Q: The target is a protein containing an endo-1,3(4)-beta-glucanase 1 carbohydrate binding domain, from Sordariomycetidae. Its sequence, possibly just one domain, is: MTRFTLAAAALVGLASGVLGDLETCGPAQYDPAQYVCWDNQFLCPITAGEPLSNCAGACYSKFMYSCTNNVLALLPATETPFTLTVDNPALPIHGKPVTAAGRHWTLDGETSSYCPEQVGDACPPGDETVIVSTGGRVSMSVMVPGGQQAYLDPFWNMGYTQAHSAAIPAGSILDGFGAYEGGGFVNLNGNGWGWAACPPRASGGGGPGWNLVARNETNAEKYNECHPINLKINSLPSATFGAWQYT

The starting design, a 73-residue minibinder, is: MKEEKIRVRIRIIVIGPKPYAEVQVLDENGNIKMVIRVPRKDLEELLKKASKYVNKVLTFESKEELKEFLKKL

Where do they meet?

A: The binder's first strand pairs with a target strand, Ile12 and Val14 making backbone hydrogen bonds to target Cys59 and Ser61. The following binder loop reaches target Leu52, Tyr65 and Leu188, while binder Glu22 and Ile32 meet target Tyr35. All structures here are models, and the binding outcomes are predicted from them rather than measured.

Q: Each step mutates the incumbent, the best binder so far. Does Arg40Lys with Asn55Gly make it stronger, weaker or no different?

A: Weaker, by prediction. Binder Asn55 rests against target Phe42, whereas Arg40 has no steady partner. Glycine may give up that packing and loosen the loop, but the variant's placement is uncertain.

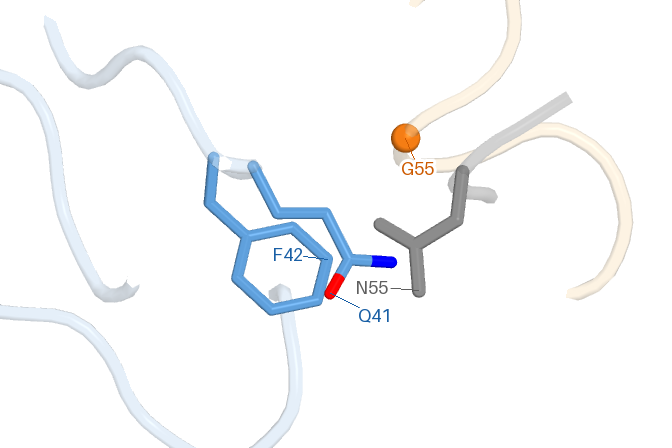
Asn55Gly near target Gln41 and Phe42, with the old side chain gray, the new one orange and target residues blue. Only one of the repeated predictions is pictured each time, with dashes for its possible hydrogen bonds; some don't hold up in repeat predictions, and the text doesn't count them.

Q: True or false: Ile15Gly with Arg37Val weakens binding.

A: True, in the model, which finds no reliable pose. Binder Ile15 lies against target Leu52 and Ser61, and glycine has no side chain to fill that space. Binder Arg37 lacks a lasting contact, though its replacement could also matter.

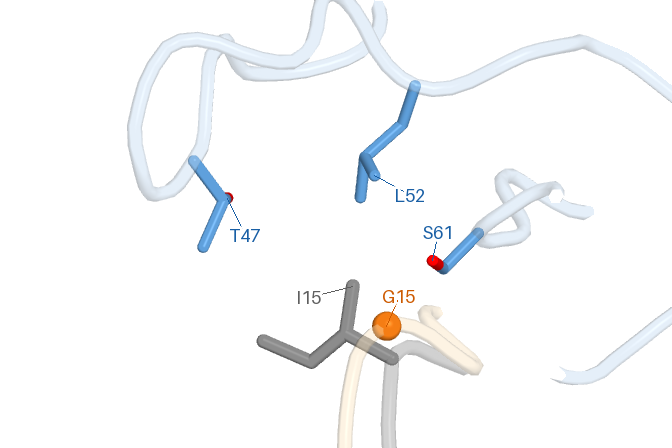
Ile15Gly beside target Thr47, Leu52 and Ser61.

Q: Is Gln24Arg with Met34Glu a downgrade?

A: No, it is a large predicted upgrade and becomes the incumbent. On the binder's second strand, Gln24 only grazes target Tyr35 and Leu43. Arginine packs against both and hydrogen bonds to that leucine's backbone, as suits a longer side chain rich in donors. Binder position 34 has no steady contact before or after, so arginine is the likelier cause, although this step does not separate them.

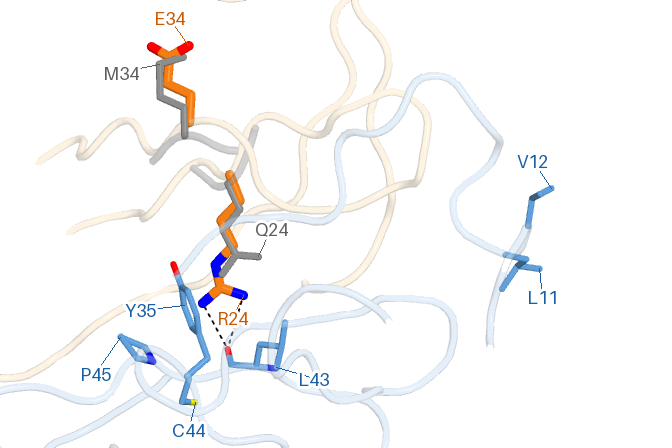
Gln24Arg and Met34Glu with target Tyr35, Leu43 and Pro45.

Q: Where does Arg24Trp with Ile32Phe belong: stronger, weaker or unchanged?

A: Much weaker, as computed. Both original residues lean on target Tyr35. Two bulky rings may crowd it, and tryptophan probably cannot reproduce arginine's hydrogen bond, but there is no dependable structure to check.

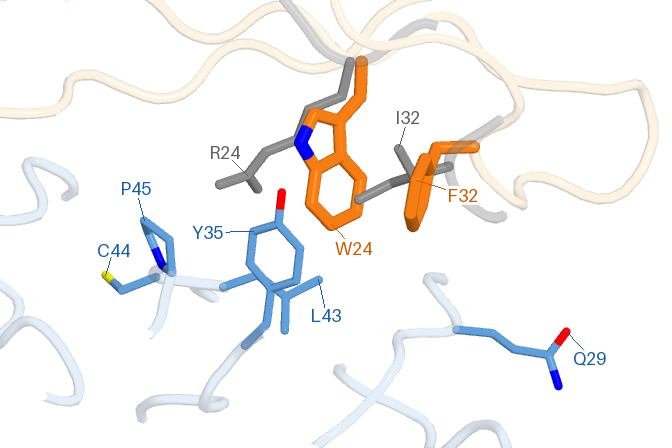
Arg24Trp and Ile32Phe around target Gln29, Tyr35 and Leu43.

Q: True or false: Ile12Met with Glu22Lys makes a weaker binder.

A: True, predicted binding falls sharply, leaving the pose unresolved. In the incumbent, Ile12 sits against target Ala58 and Glu22 hydrogen bonds to target Tyr35. Lysine cannot accept that bond, and flexible methionine may support the paired strand less well.

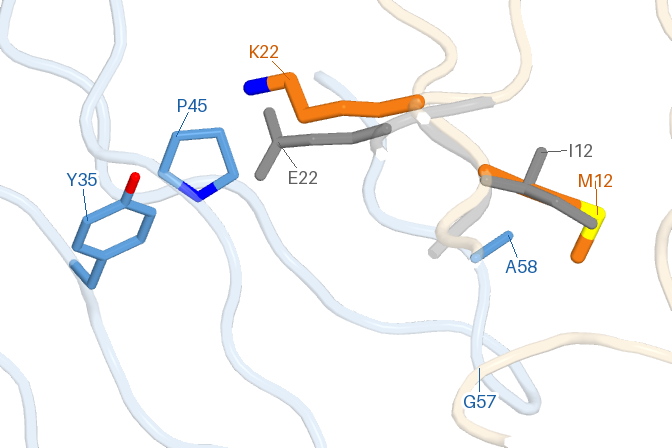
Ile12Met and Glu22Lys with target Tyr35, Pro45 and Ala58.

Q: Should leucine at both positions, Ile12Leu with Glu22Leu, count as a downgrade?

A: Yes, a large one, with no clear placement in the prediction. Leucine keeps position 12 hydrophobic but lacks the beta branching that strands favor, and at 22 it cannot bond to target Tyr35. Either loss could be responsible.

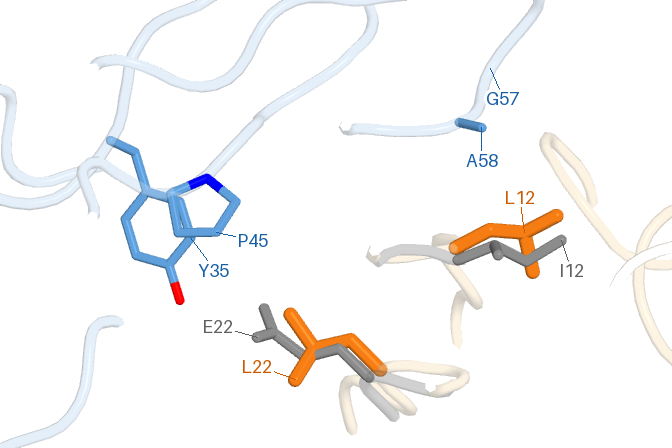
Ile12Leu and Glu22Leu with target Tyr35, Pro45 and Ala58.

Q: How would you sort Arg24Ala with Val35Ala: stronger, weaker or unchanged?

A: Far weaker, the model says, and it cannot place the binder reliably. Alanine is presumably too short to replace arginine against target Tyr35 and Leu43. Binder Val35 only brushes target Tyr35, but may help support its own third strand.

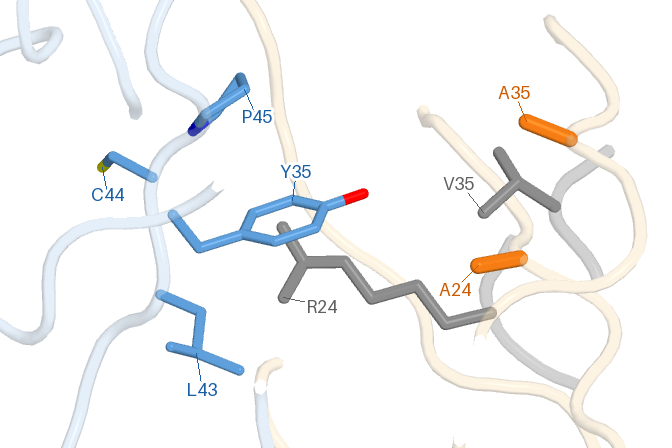
Arg24Ala and Val35Ala near target Tyr35 and Leu43.

Q: True or false: Ile15Met with Gly16Phe weakens binding.

A: True, by a wide predicted margin. In this binder loop, Ile15 touches target Leu52 and Ser61, and the Gly16 backbone hydrogen bonds to target Tyr65. A large ring could distort the turn, though the new arrangement is uncertain.

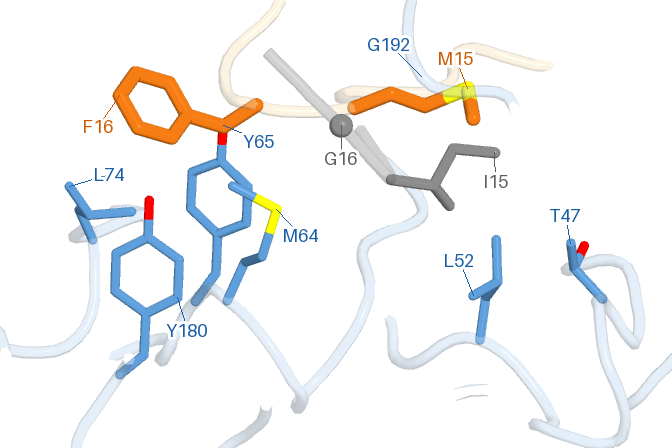
Ile15Met and Gly16Phe among target Leu52, Met64 and Tyr65.

Q: Is Gly16Asp with Ile32Phe a downgrade from the incumbent?

A: Yes, a steep computed drop, without a trustworthy pose. The loop may need glycine's flexibility to reach target Tyr65. However, Ile32Phe also appears in an earlier losing pair and could disturb packing at target Tyr35.

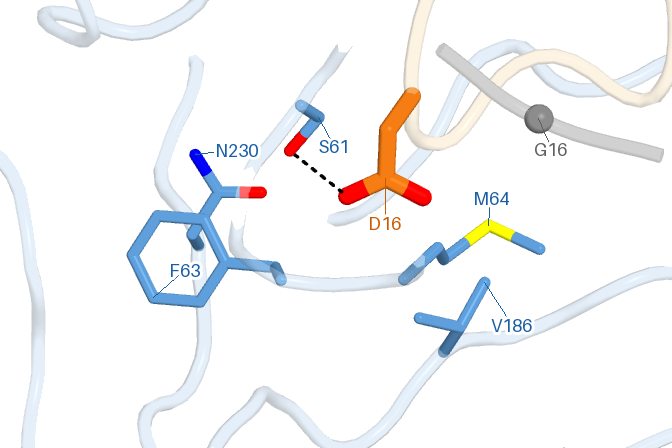
Gly16Asp near target Ser61, Phe63 and Met64.

Q: Stronger, weaker or unchanged: Lys18Thr with Glu22Gln?

A: Much weaker in the prediction. Binder Lys18 hardly reaches target Asn191, and glutamine could in principle still bond to target Tyr35. Glutamate's charge may matter, but with no settled pose, the contacts do not explain so large a loss.

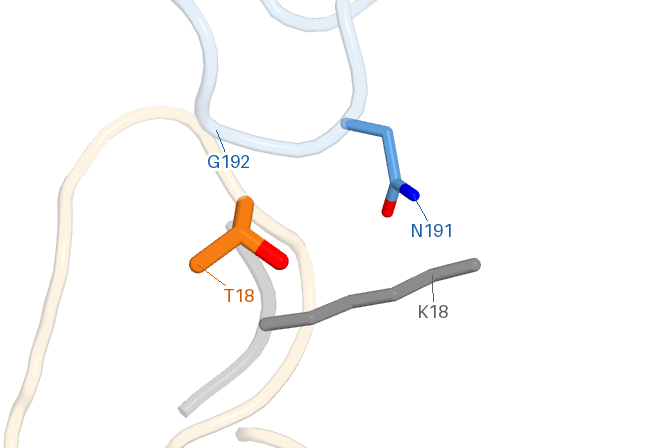
Lys18Thr beside target Asn191 and Gly192.

Q: True or false: Lys18Asn with Arg24Gln gives a weaker binder.

A: True, it is expected to be far weaker. Back as glutamine, binder position 24 loses its hold on target Leu43 and merely skims target Tyr35. Position 18 loses only a faint touch on target Asn191. Since the binder retains Glu34, this supports arginine as the source of the earlier gain.

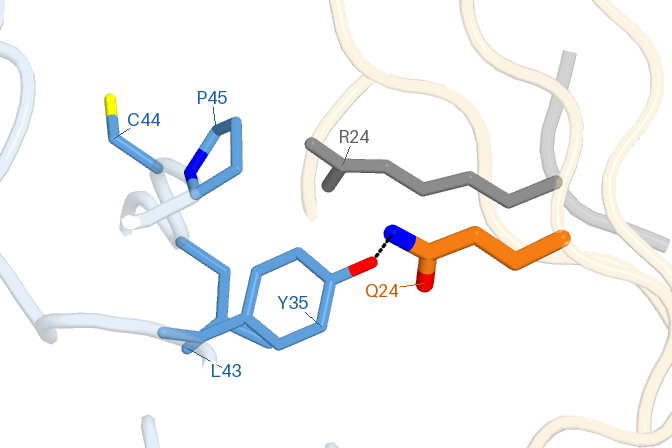
Arg24Gln facing target Tyr35 and Leu43.

Q: Would Val14Asn with Arg24Glu be a downgrade?

A: Yes, a severe one by prediction, and its pose is doubtful. Binder Val14 nestles among target Tyr60, Tyr65 and Leu72, a largely hydrophobic patch likely to suit asparagine poorly. Glutamate, unlike arginine, cannot donate a hydrogen bond to the backbone of target Leu43.

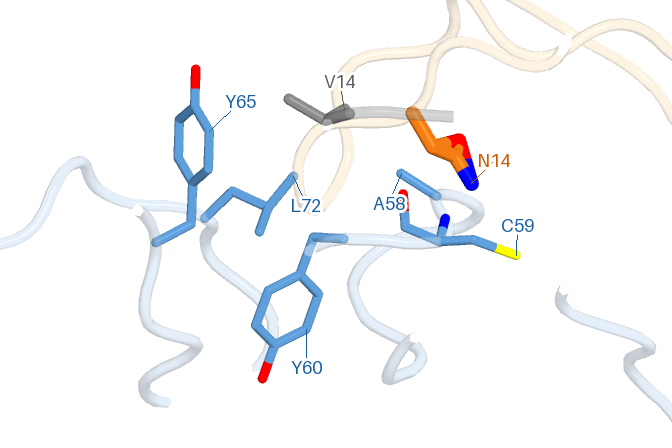
Val14Asn, overlaid on the incumbent's pose, with target Tyr60, Tyr65 and Leu72.

Q: Which bin takes Asn31Glu with Leu43Tyr: stronger, weaker or unchanged?

A: Weaker, as modeled. Binder loop position 31 keeps a glancing contact with target Gln29 and adds one with target Leu22. The binder's own position 43, on its first helix, trades a light touch on target Leu72 for others on target Tyr65 and Ala73. Such marginal contacts leave the decline unexplained.

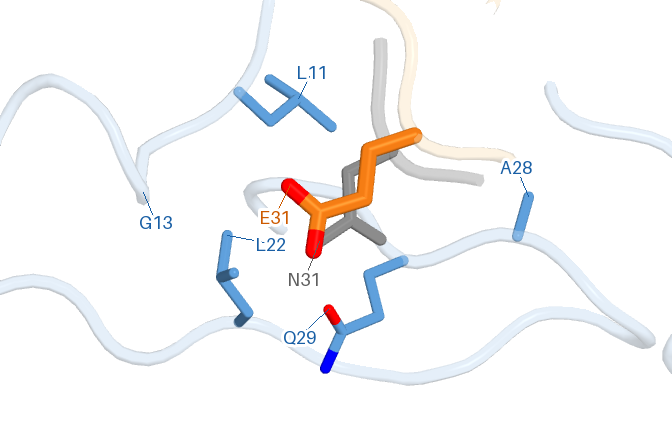
Asn31Glu near target Leu22, Ala28 and Gln29.

Q: True or false: Arg24Tyr with Leu43Phe weakens the binder.

A: True, predicted binding is much poorer, and no convincing pose emerges. A rigid tyrosine probably cannot follow arginine's path to the target backbone. Binder Leu43 scarcely meets target Leu72, but a ring there may also carry a cost.

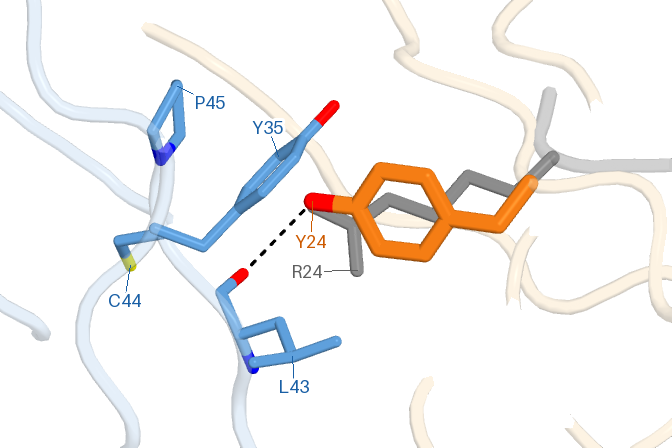
Arg24Tyr beside target Tyr35, Leu43 and Pro45.

Q: Should Val14Leu with Lys63Glu be considered a downgrade?

A: No, it is a predicted upgrade, and both mutations carry forward. Binder Leu14 keeps the backbone bonds to target Cys59 and Ser61 and the packing against target Tyr60, Tyr65 and Leu72, perhaps filling that patch better. Position 63, on the binder's second helix, has no steady partner either way. The pose shifts, settling binder Asn31 against target Gln29 while binder Arg24 loses its packing with target Tyr35. Neither mutation can be credited alone.

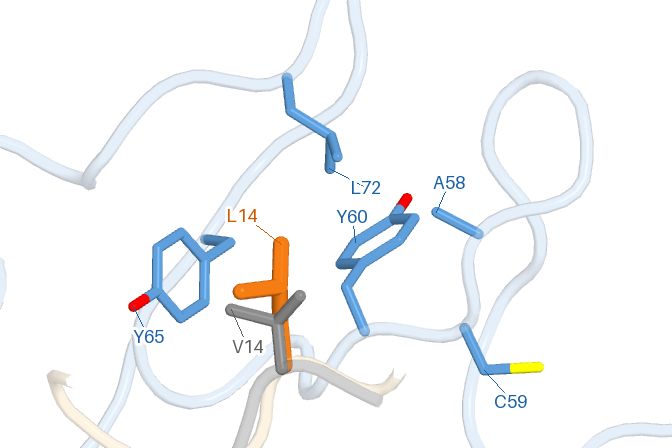
Val14Leu among target Tyr60, Tyr65 and Leu72.

Q: Is Arg9Gln with Ile36Leu stronger, weaker or unchanged?

A: Stronger, by prediction, making it the incumbent. On the binder's first strand, Arg9 has no stable contact, while glutamine lightly meets target Pro27, Ala28 and Leu43. On the third, Leu36 gives up isoleucine's contact with target Phe4.

The binder shifts again. Its Arg24 regains target Tyr35, its Ile15 moves from target Thr47 to Ser61, and its Gly30 gains a backbone hydrogen bond to target Gln29 as its Asn31 loses a bond there. The benefit may come from this overall reseating.

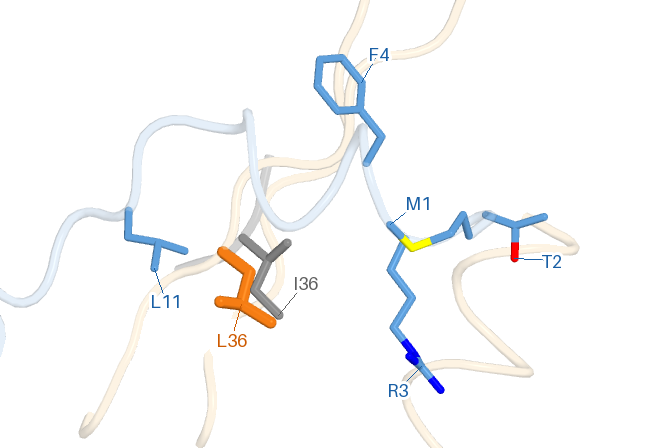
Ile36Leu near target Arg3, Phe4 and Leu11.

Q: True or false: Ile13Val with Leu47Arg weakens binding.

A: True, according to the model. Binder Ile13 fits against target Pro45 and Cys59, which the shorter valine only grazes. On the first helix, position 47 goes from brushing target Ala56 to also brushing target Cys55, Asn70 and Leu72, and binder Leu36 picks up target Phe4. These additions may not offset looser strand packing, or the new charge may itself be costly.

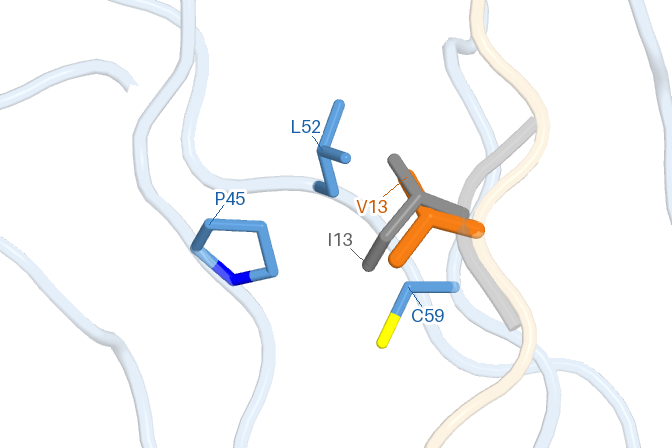
Ile13Val beside target Pro45, Leu52 and Cys59.

Q: Which design comes out best overall?

A: The one carrying Arg9Gln, Val14Leu, Gln24Arg, Met34Glu, Ile36Leu and Lys63Glu. It is predicted to bind far better than the start, with a confidently modeled interface. Its sequence is: MKEEKIRVQIRIILIGPKPYAEVRVLDENGNIKEVLRVPRKDLEELLKKASKYVNKVLTFESEEELKEFLKKL

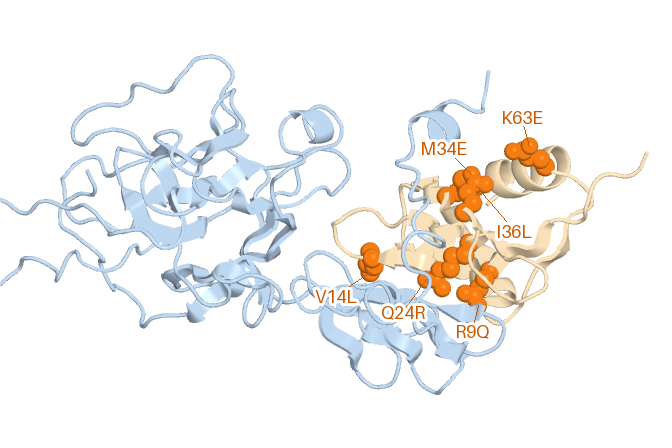
The final complex, with the target pale blue, the binder pale orange and side chains that differ from the start as orange spheres.

Q: What does this target want from a binder?

A: The predictions favor a hydrophobic strand paired with target Cys59 and Ser61: isoleucines at binder positions 12 and 13, then leucine at 14 against target Tyr60 and Tyr65, leading into a loop with Ile15 and Gly16. Around target Tyr35, they favor binder Glu22 as a hydrogen bond acceptor, Ile32 for packing, and Arg24, which also reaches the backbone of target Leu43.

They disfavor variants that replace binder Arg24 or Glu22, shorten 13 or 15, make 14 polar, add a side chain at 16, or put rings at 32 or 43. Because the mutations come in pairs, each single-position preference remains an inference.